A binder for this site on the UspA domain protein from Thioalkalivibrio faces mixed chemistry: helices where oily and charged side chains sit together, a short strand, and loops rich in proline and glycine. Covering such a surface means fitting its nonpolar patches without stranding polar groups away from water.

The target sequence is: MELKTMLVPVDGSANAWRAVEVAADLAAKYQTRVVLVSVLLQGEVPPHIRKLSDLPDPNDPPLAVGGAAVGSSVPPKVLRDIAKKLNEQAHEYFTALGVTDIGHHVEDGSPAKVILQQAEYHDVDMIVMGSRGLGGLQGLLAGSVSHKVQQLARCIVVTVN

The starting binder, 63 residues long, is: MSITIENIKVKNEEELRRKIREFKEEAKKRKENEDEGLVTFFLGDYSYIVYFDNKEFYILEFR

In silico complex, binder last:
């Protein structure tokens, strides 16, 4: 099997980071070209993300932690800058393991659609991604994005729990 | 422009709060230089993206 190019979605989650770690081990072994992609939900903070005004300090008066989502309070420029830095963070990890051919993309749109489009555009051999999504009672509904990618991708899909 | 890119697993909420406070103090010092910074903390299944630029400091929590 030749593993010439892989696509690795990055979203800053612990689960996506575990996928980055798996992808980096594979890419280092096969000297694979890596395409990193961060997907922005057009204009607003993604629904599963909460902006916090602050975290409580044990020595301070109690403050709300995990407060209400404030989606419209994060400027689109800031979200794009964060996405770029998350890609850079993953890039440094790949580089530390000896992977040298790495590209970055920040794309707008629905995550599954963007991932599939980028995989086709770059003719990738493999997608390595986290499996996390909204969980059900048994976790069967988790990772609706990864589930759609698995169903529709024309390449190998590796999902990491 | 100075970029801090870190990925730090923390053991508990107390360590998380301490490290975010430390990063917030660093961000205050760097705002007048128009620096930008980002650090990511992992606590169990939760992720905290902490980002600053010359205008604001952001904490984004998600799972």
């Amino acid at each position: 099997m030749e593993l010439k190019t892989m696509l690795v979605p990055v979203d800053g989650s612990a689960n996506a980071w575990r996928a980055v770690e798996v992808a980096a081990d594979l890419a280092a072994k096969y000297q694979t070209r890596v395409v990193l992609v961060s997907v922005l939900l057009q204009g607003e903070v993604p629904p599963h993300i909460r902006k916090l005004s602050d975290l409580p300090d044990p020595n301070d008066p109690p403050l709300a932690v995990g407060g209400a989502a404030v989606g419209s309070s994060v400027p689109p420029k800031v979200l794009r800058d964060i996405a770029k830095k998350l890609n850079e963070q993953a890039h440094e990890y790949f580089t530390a393991l000896g992977v040298t051919d790495i590209g970055h993309h920040v794309e707008d749109g629905s995550p599954a659609k963007v991932i599939l489009q980028q995989a086709e555009y770059h003719d990738v051999d493999m997608i390595v991604m986290g499996s996390r999504g909204l969980g059900g009672l048994q976790g069967l509904l988790a990772g609706s994005v990864s589930h759609k990618v698995q169903q529709l991708a024309r390449c190998i899909v590796v999902t990491v729990n | 422009m100075s970029i801090t890119i870190e990925n730090i697993k923390v053991k508990n909420e107390e360590e998380l709060r301490r490290k975010i406070r430390e990063f917030k103090e660093e961000a205050k010092k760097r705002k007048e230089n128009e620096d930008e910074g980002l650090v990511t903390f992992f606590l169990g299944d939760y992720s905290y993206i902490v980002y600053f630029d010359n205008k604001e400091f952001y904490i984004l929590e998600f799972r």

Nothing here is measured in a lab; every structure and every outcome is computed. All mutations are in the binder, and each candidate is built from, and compared with, the best design so far.

The first candidate combines Asn7 to Thr, Ser47 to Tyr and Phe62 to Leu. Basically, these push predicted binding sharply downward. Originally, Asn7 rests on the target's Trp17 and Gln89, Ser47 hydrogen-bonds to the backbone of its Gly12 and Ala14, and Phe62 lies against its Gly12, Ser13, His48 and Ile49. Tyrosine may be too bulky to replace that serine, but the variant has no reliable placement to inspect.

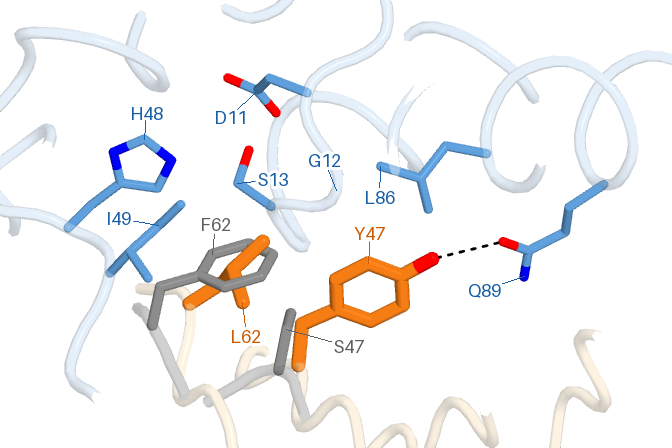
Phe62 to Leu and Ser47 to Tyr near target Gly12, Ser13 and His48, with old side chains gray, new ones orange and target residues blue. Here and below, any dashes link polar atoms that lie close in one sampled model; the discussion ignores those that don't recur across predictions.

With Ile5 to Ser, Lys24 to Tyr and Phe62 to Arg, the binder's predicted hold on the target tightens. Tyr24 lies against target Leu52 and Pro58, a nonpolar surface suited to a ring, where lysine made no lasting contact. Arg62 forms a salt bridge and a backbone hydrogen bond with target Asp11, while Ser5 keeps only the contact with target Gln89. The binder also shifts, so credit cannot be divided. All three mutations are carried forward.

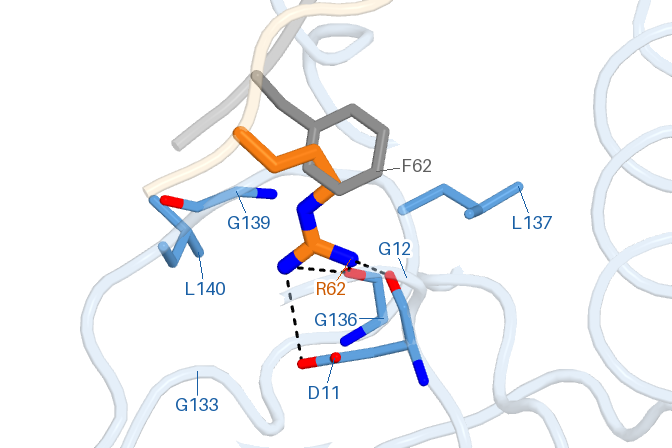
Phe62 to Arg beside target Asp11 and Gly12.

After Ile3 to Arg, Ser5 to Ala and Arg62 to Pro, the modelled interface is plausibly as stable as before. Positions 3 and 5 keep much the same contacts. Proline gives up the bonds to target Asp11, while binder Asp45 gains a salt bridge to target Arg132. The Asp11 pairing therefore seems dispensable, or at least replaceable. The best design so far stays.

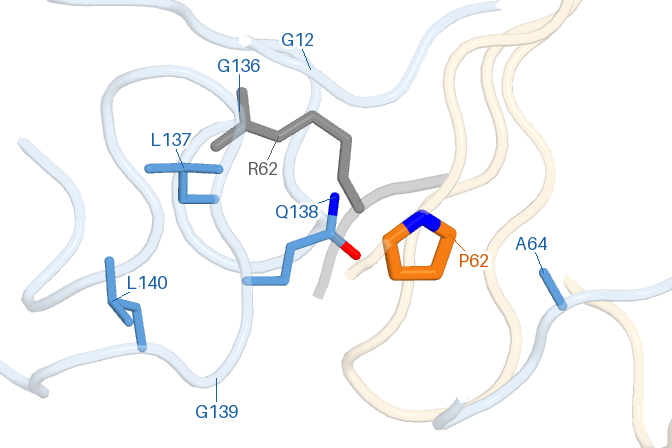
Arg62 to Pro near target Gly12 and Ala64.

With Leu60 to Ile introduced alone, the predicted affinity rises. Leucine touched target Ile49; isoleucine also reaches target Pro46 and Ile82. The two side chains are isomers, so the likely explanation is shape, with branching nearer the backbone fitting this hydrophobic cluster better. Binder Thr40 also gains a hydrogen bond to target Gln89, and Asp45 a salt bridge to target Arg18. Ile60 is kept.

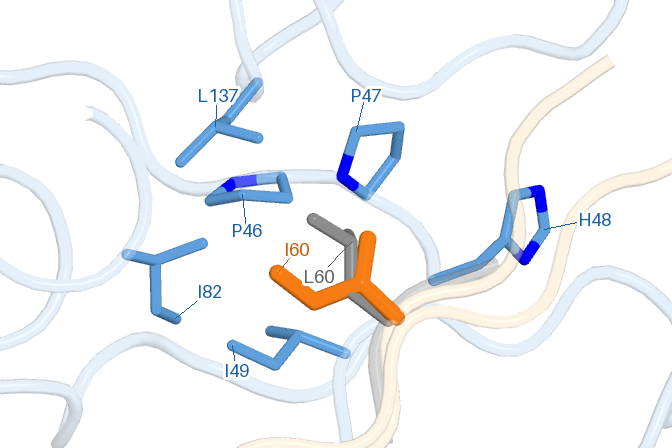
Leu60 to Ile among target Pro46, Ile49 and Ile82.

For Arg17 to Glu, Phe42 to Ile and Ile49 to Val, the model reports severely impaired binding. Arg17 formed a salt bridge with target Asp60 and a hydrogen bond to the backbone of target Pro61; glutamate, with the opposite charge, makes neither. Ile42 only grazes the target's Ala14 and Trp17, which the ring covered, and Val49 loses target Leu86. The binder shifts, and any of these losses could contribute.

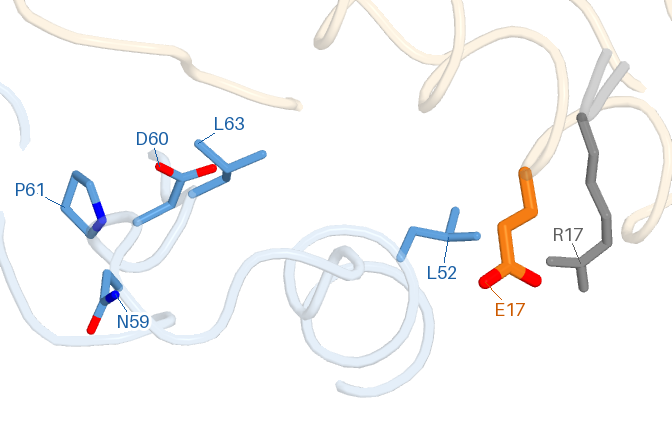
Arg17 to Glu near target Asp60, Pro61 and Leu63.

By the model's reckoning, the candidate with Glu56 to Arg, Tyr58 to Arg and Ile60 to Leu is a far weaker binder than the best design so far. All three lie on the binder's fourth strand. Arg56 loses glutamate's hydrogen bonds to target Ser53 and its contact with target Lys51. Arg58 retains only target Val78, and Leu60 only target Ile82. Adding two positive charges to a strand that runs past a target lysine may compound the lost packing.

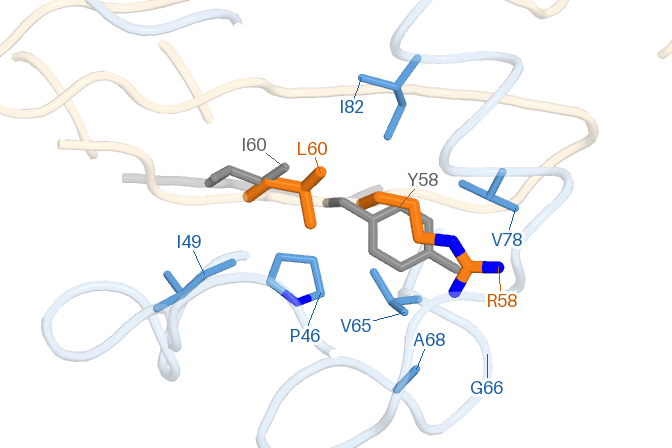
Tyr58 to Arg and Ile60 to Leu near target Ile49, Val78 and Ile82.

Basically, Tyr58 to Leu on its own pushes predicted binding downward. The tyrosine spans the target's Ile49, Lys51, Val74 and Val78, whereas leucine reaches only Val74. Being hydrophobic is apparently not enough here: the position seems to need a broad ring that bridges the target's strand and the neighboring helix.

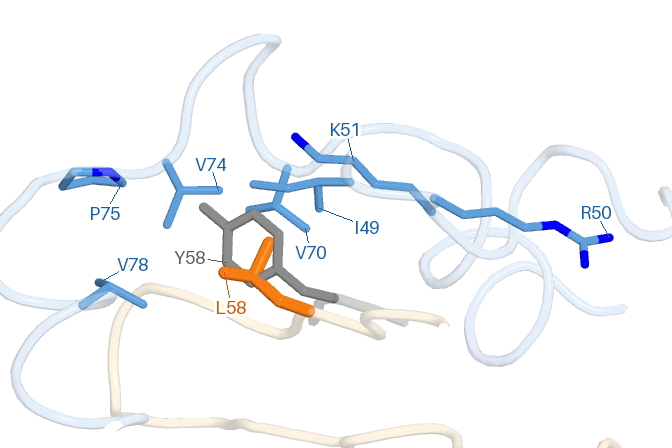
Tyr58 to Leu among target Ile49, Lys51, Val74 and Val78.

With Asp45 to Glu, Tyr46 to Phe and Tyr51 to Ser, the modelled hold loosens greatly. Glu45 loses the salt bridge to target Arg18, and position 46 has little contact either way. Tyr51 covered target Val78, Asp81 and Ile82, but serine touches only Ile82. Uncovering that helix face is a reasonable suspect, though no candidate tests it separately.

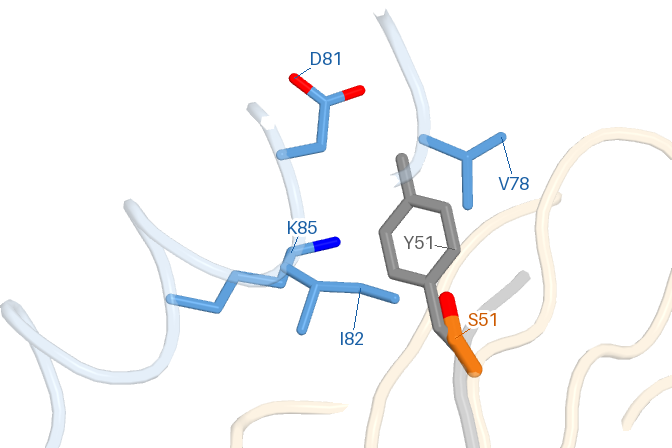
Tyr51 to Ser facing target Val78, Asp81, Ile82 and Lys85.

After Glu13 to Gln, Leu38 to Glu and Ile59 to Val, the predicted interface is much less stable. Beforehand, Glu13 touches target Leu63, Leu38 sits against target Ile82, Lys85 and Leu86, and Ile59 pairs its backbone with target Arg50. Putting a charge against Ile82 and Leu86 could be costly, but the model cannot place this variant with confidence, so that remains an inference.

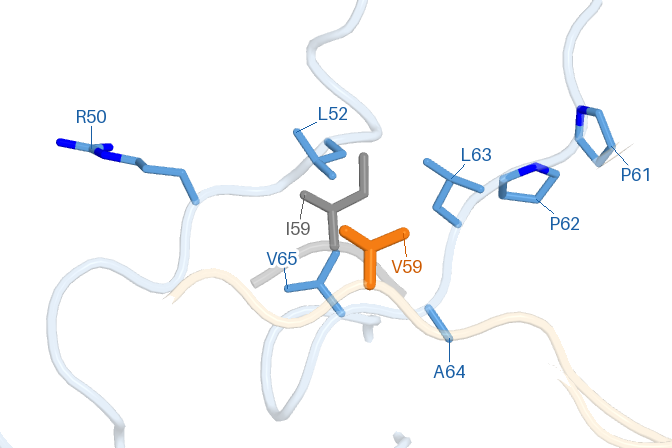
Ile59 to Val near target Arg50 and Leu52.

With Ile49 to Thr as the only mutation, the computed affinity falls steeply. The binder's isoleucine fits against target Gly12 and Leu86, and threonine scarcely reaches either. Threonine keeps the branching but is shorter and carries a hydroxyl. Since valine also lost Leu86 earlier, reach probably matters here, perhaps along with polarity.

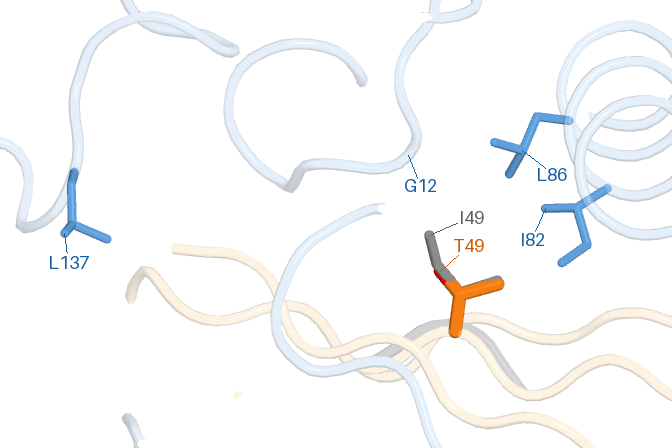
Ile49 to Thr near target Gly12 and Leu86.

The prediction for Arg21 to Thr with Glu61 to Ser is impaired binding. Thr21 loses arginine's hydrogen bond to target Asn59. Ser61 preserves the backbone pairing with target His48, as expected for a bond that does not use the side chain. The clearer local loss is at position 21, although the two mutations are not separated.

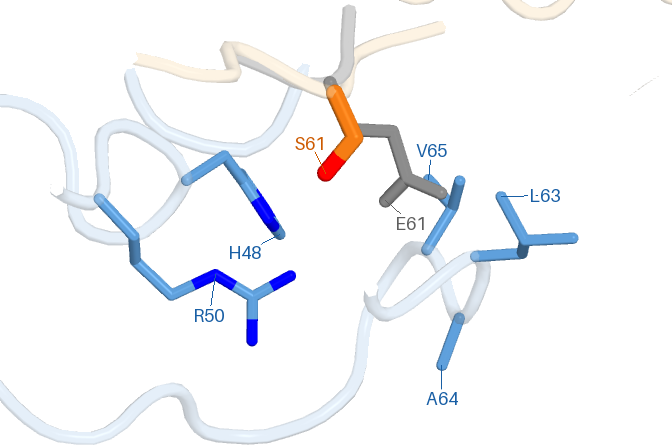
Glu61 to Ser beside target His48 and Arg50.

By the model's reckoning, the candidate with Ile3 to Tyr and Asn7 to Pro is a stronger binder than the best design so far. Tyr3 merely brushes target Lys85. Pro7 still rests on target Trp17 and Gln89, despite losing asparagine's hydrogen bond. Nearby, the backbone of binder Ser5 now bonds to target Gln89, and binder Glu6 meets target Tyr93. Proline may stiffen this loop in a useful shape, though the tyrosine could also contribute. Both are carried forward.

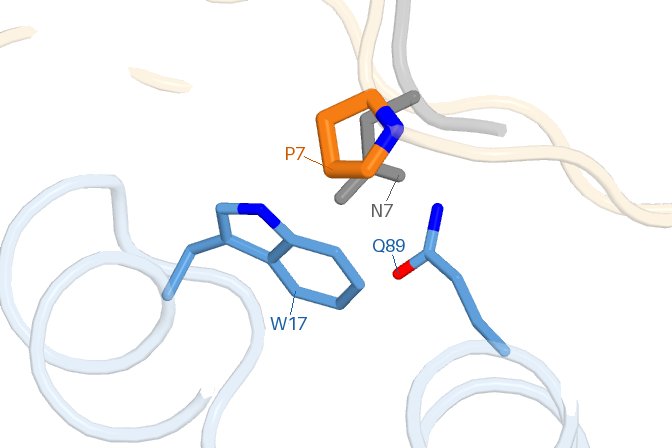
Asn7 to Pro against target Trp17 and Gln89.

Basically, Pro7 to Trp with Arg21 to Gln pushes predicted binding downward. Trp7 touches target Trp17 but not Gln89, and the recently gained contacts of binder Ser5 and Glu6 disappear. That fits the idea that loop shape matters more than bulk here. However, Gln21 also leaves target Asn59, so the cost may be shared.

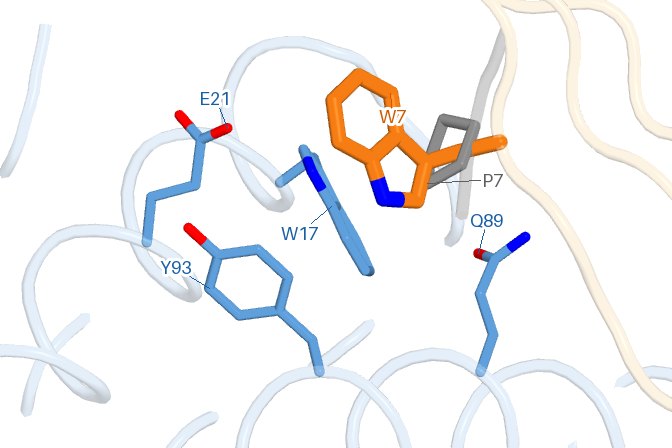
Pro7 to Trp near target Trp17, Gln89 and Tyr93.

With Phe42 to Tyr and Glu61 to Leu, the predicted hold loosens. Tyr42 meets the same target residues as before, Ser13, Ala14 and Trp17. Leu61 keeps the backbone pairing with target His48 and even adds packing against it. The contacts do not explain this result.

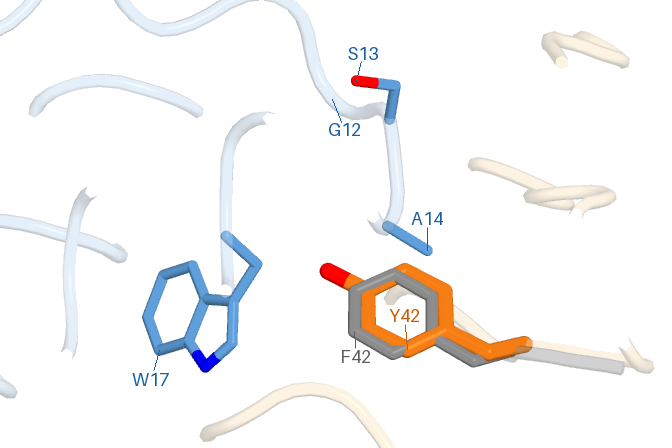
Phe42 to Tyr against target Ser13, Ala14 and Trp17.

After Tyr46 to Pro, Ile59 to Thr and Arg63 to Asn, the modelled interface is far less stable. No dependable arrangement of the complex emerges. Neither Tyr46 nor Arg63 had a lasting contact with the target, while Ile59 paired with target Arg50 through its backbone. The damage may lie within the binder, since proline lacks the amide hydrogen that a strand commonly uses for pairing.

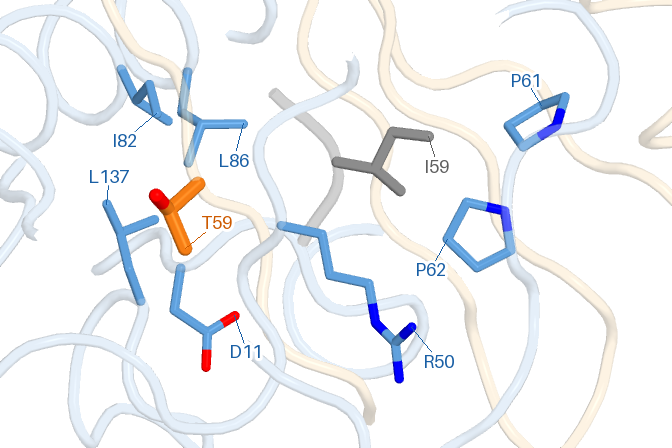
Ile59 to Thr near target Arg50 and Pro61, with the variant overlaid on the earlier design's pose.

With Arg21 to Glu, Glu36 to Asp and Gly44 to Thr introduced, the predicted affinity drops sharply. The binder shifts and none of the new residues holds a contact, whereas Arg21 touched target Asn59 and Glu36 touched target Lys85. Glutamate at 21 may be repelled by the acidic loop containing target Asp60. Replacing glycine could also strain the binder's own loop.

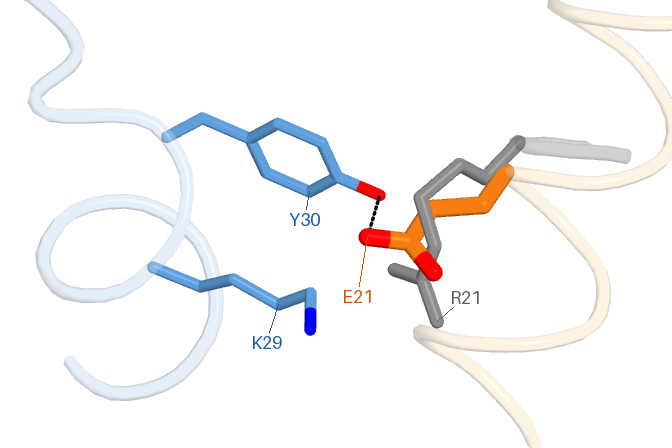
Arg21 to Glu with target Lys29 and Tyr30, the old binder overlaid on the new pose.

For Ile60 to Lys alone, the model reports severely impaired binding. Isoleucine nestles against target Ile49 and Ile82; lysine leaves both and only skims target Pro46, and the binder shifts. A charged, flexible side chain is presumably a poor match for a cluster that distinguishes even leucine from isoleucine.

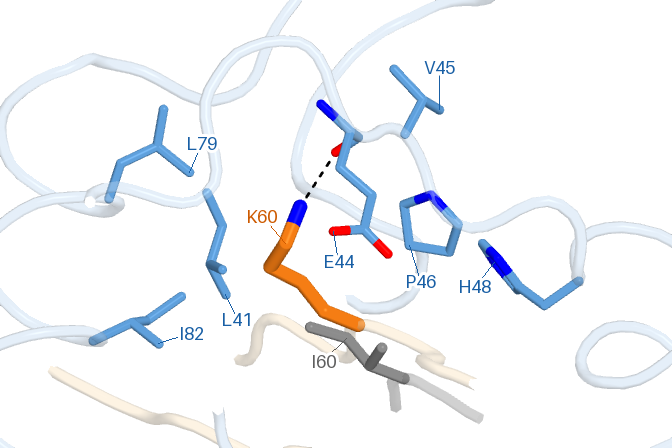
Ile60 to Lys near target Pro46, His48 and Ile82.

The best design overall carries Ile3 to Tyr, Ile5 to Ser, Asn7 to Pro, Lys24 to Tyr, Leu60 to Ile and Phe62 to Arg. It is predicted to bind far better than the start, with a confidently modelled interface.

Its sequence is: MSYTSEPIKVKNEEELRRKIREFYEEAKKRKENEDEGLVTFFLGDYSYIVYFDNKEFYIIERR

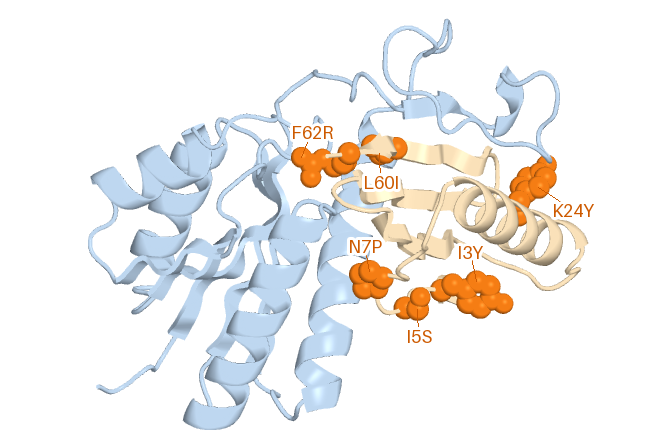
The final complex, with the target pale blue, the binder pale orange and side chains that differ from the start as orange spheres.

The predictions favor a binder whose fourth strand pairs, through the backbone of residues 57, 59 and 61, with target Leu52, Arg50 and His48. Single mutations give the firmest side-chain advice: isoleucine at binder 60 against target Ile49 and Ile82, isoleucine at binder 49 against target Gly12 and Leu86, and tyrosine at binder 58 across target Lys51, Val74 and Val78.

Combined mutations more tentatively support binder Leu38 and Tyr51 on the target helix bearing Ile82, Phe42 and Pro7 against target Trp17, and Tyr24 against target Leu52 and Pro58. They also favor arginines at binder 17 and 21 facing target Asp60 and Asn59, a small Ser47 near target Gly12, and Glu56 bonding to target Ser53. Binder position 62 appears more forgiving. The predictions argue against shrinking the hydrophobic anchors, placing charged or polar groups among them, and turning acidic side chains toward the target's Asp60 loop.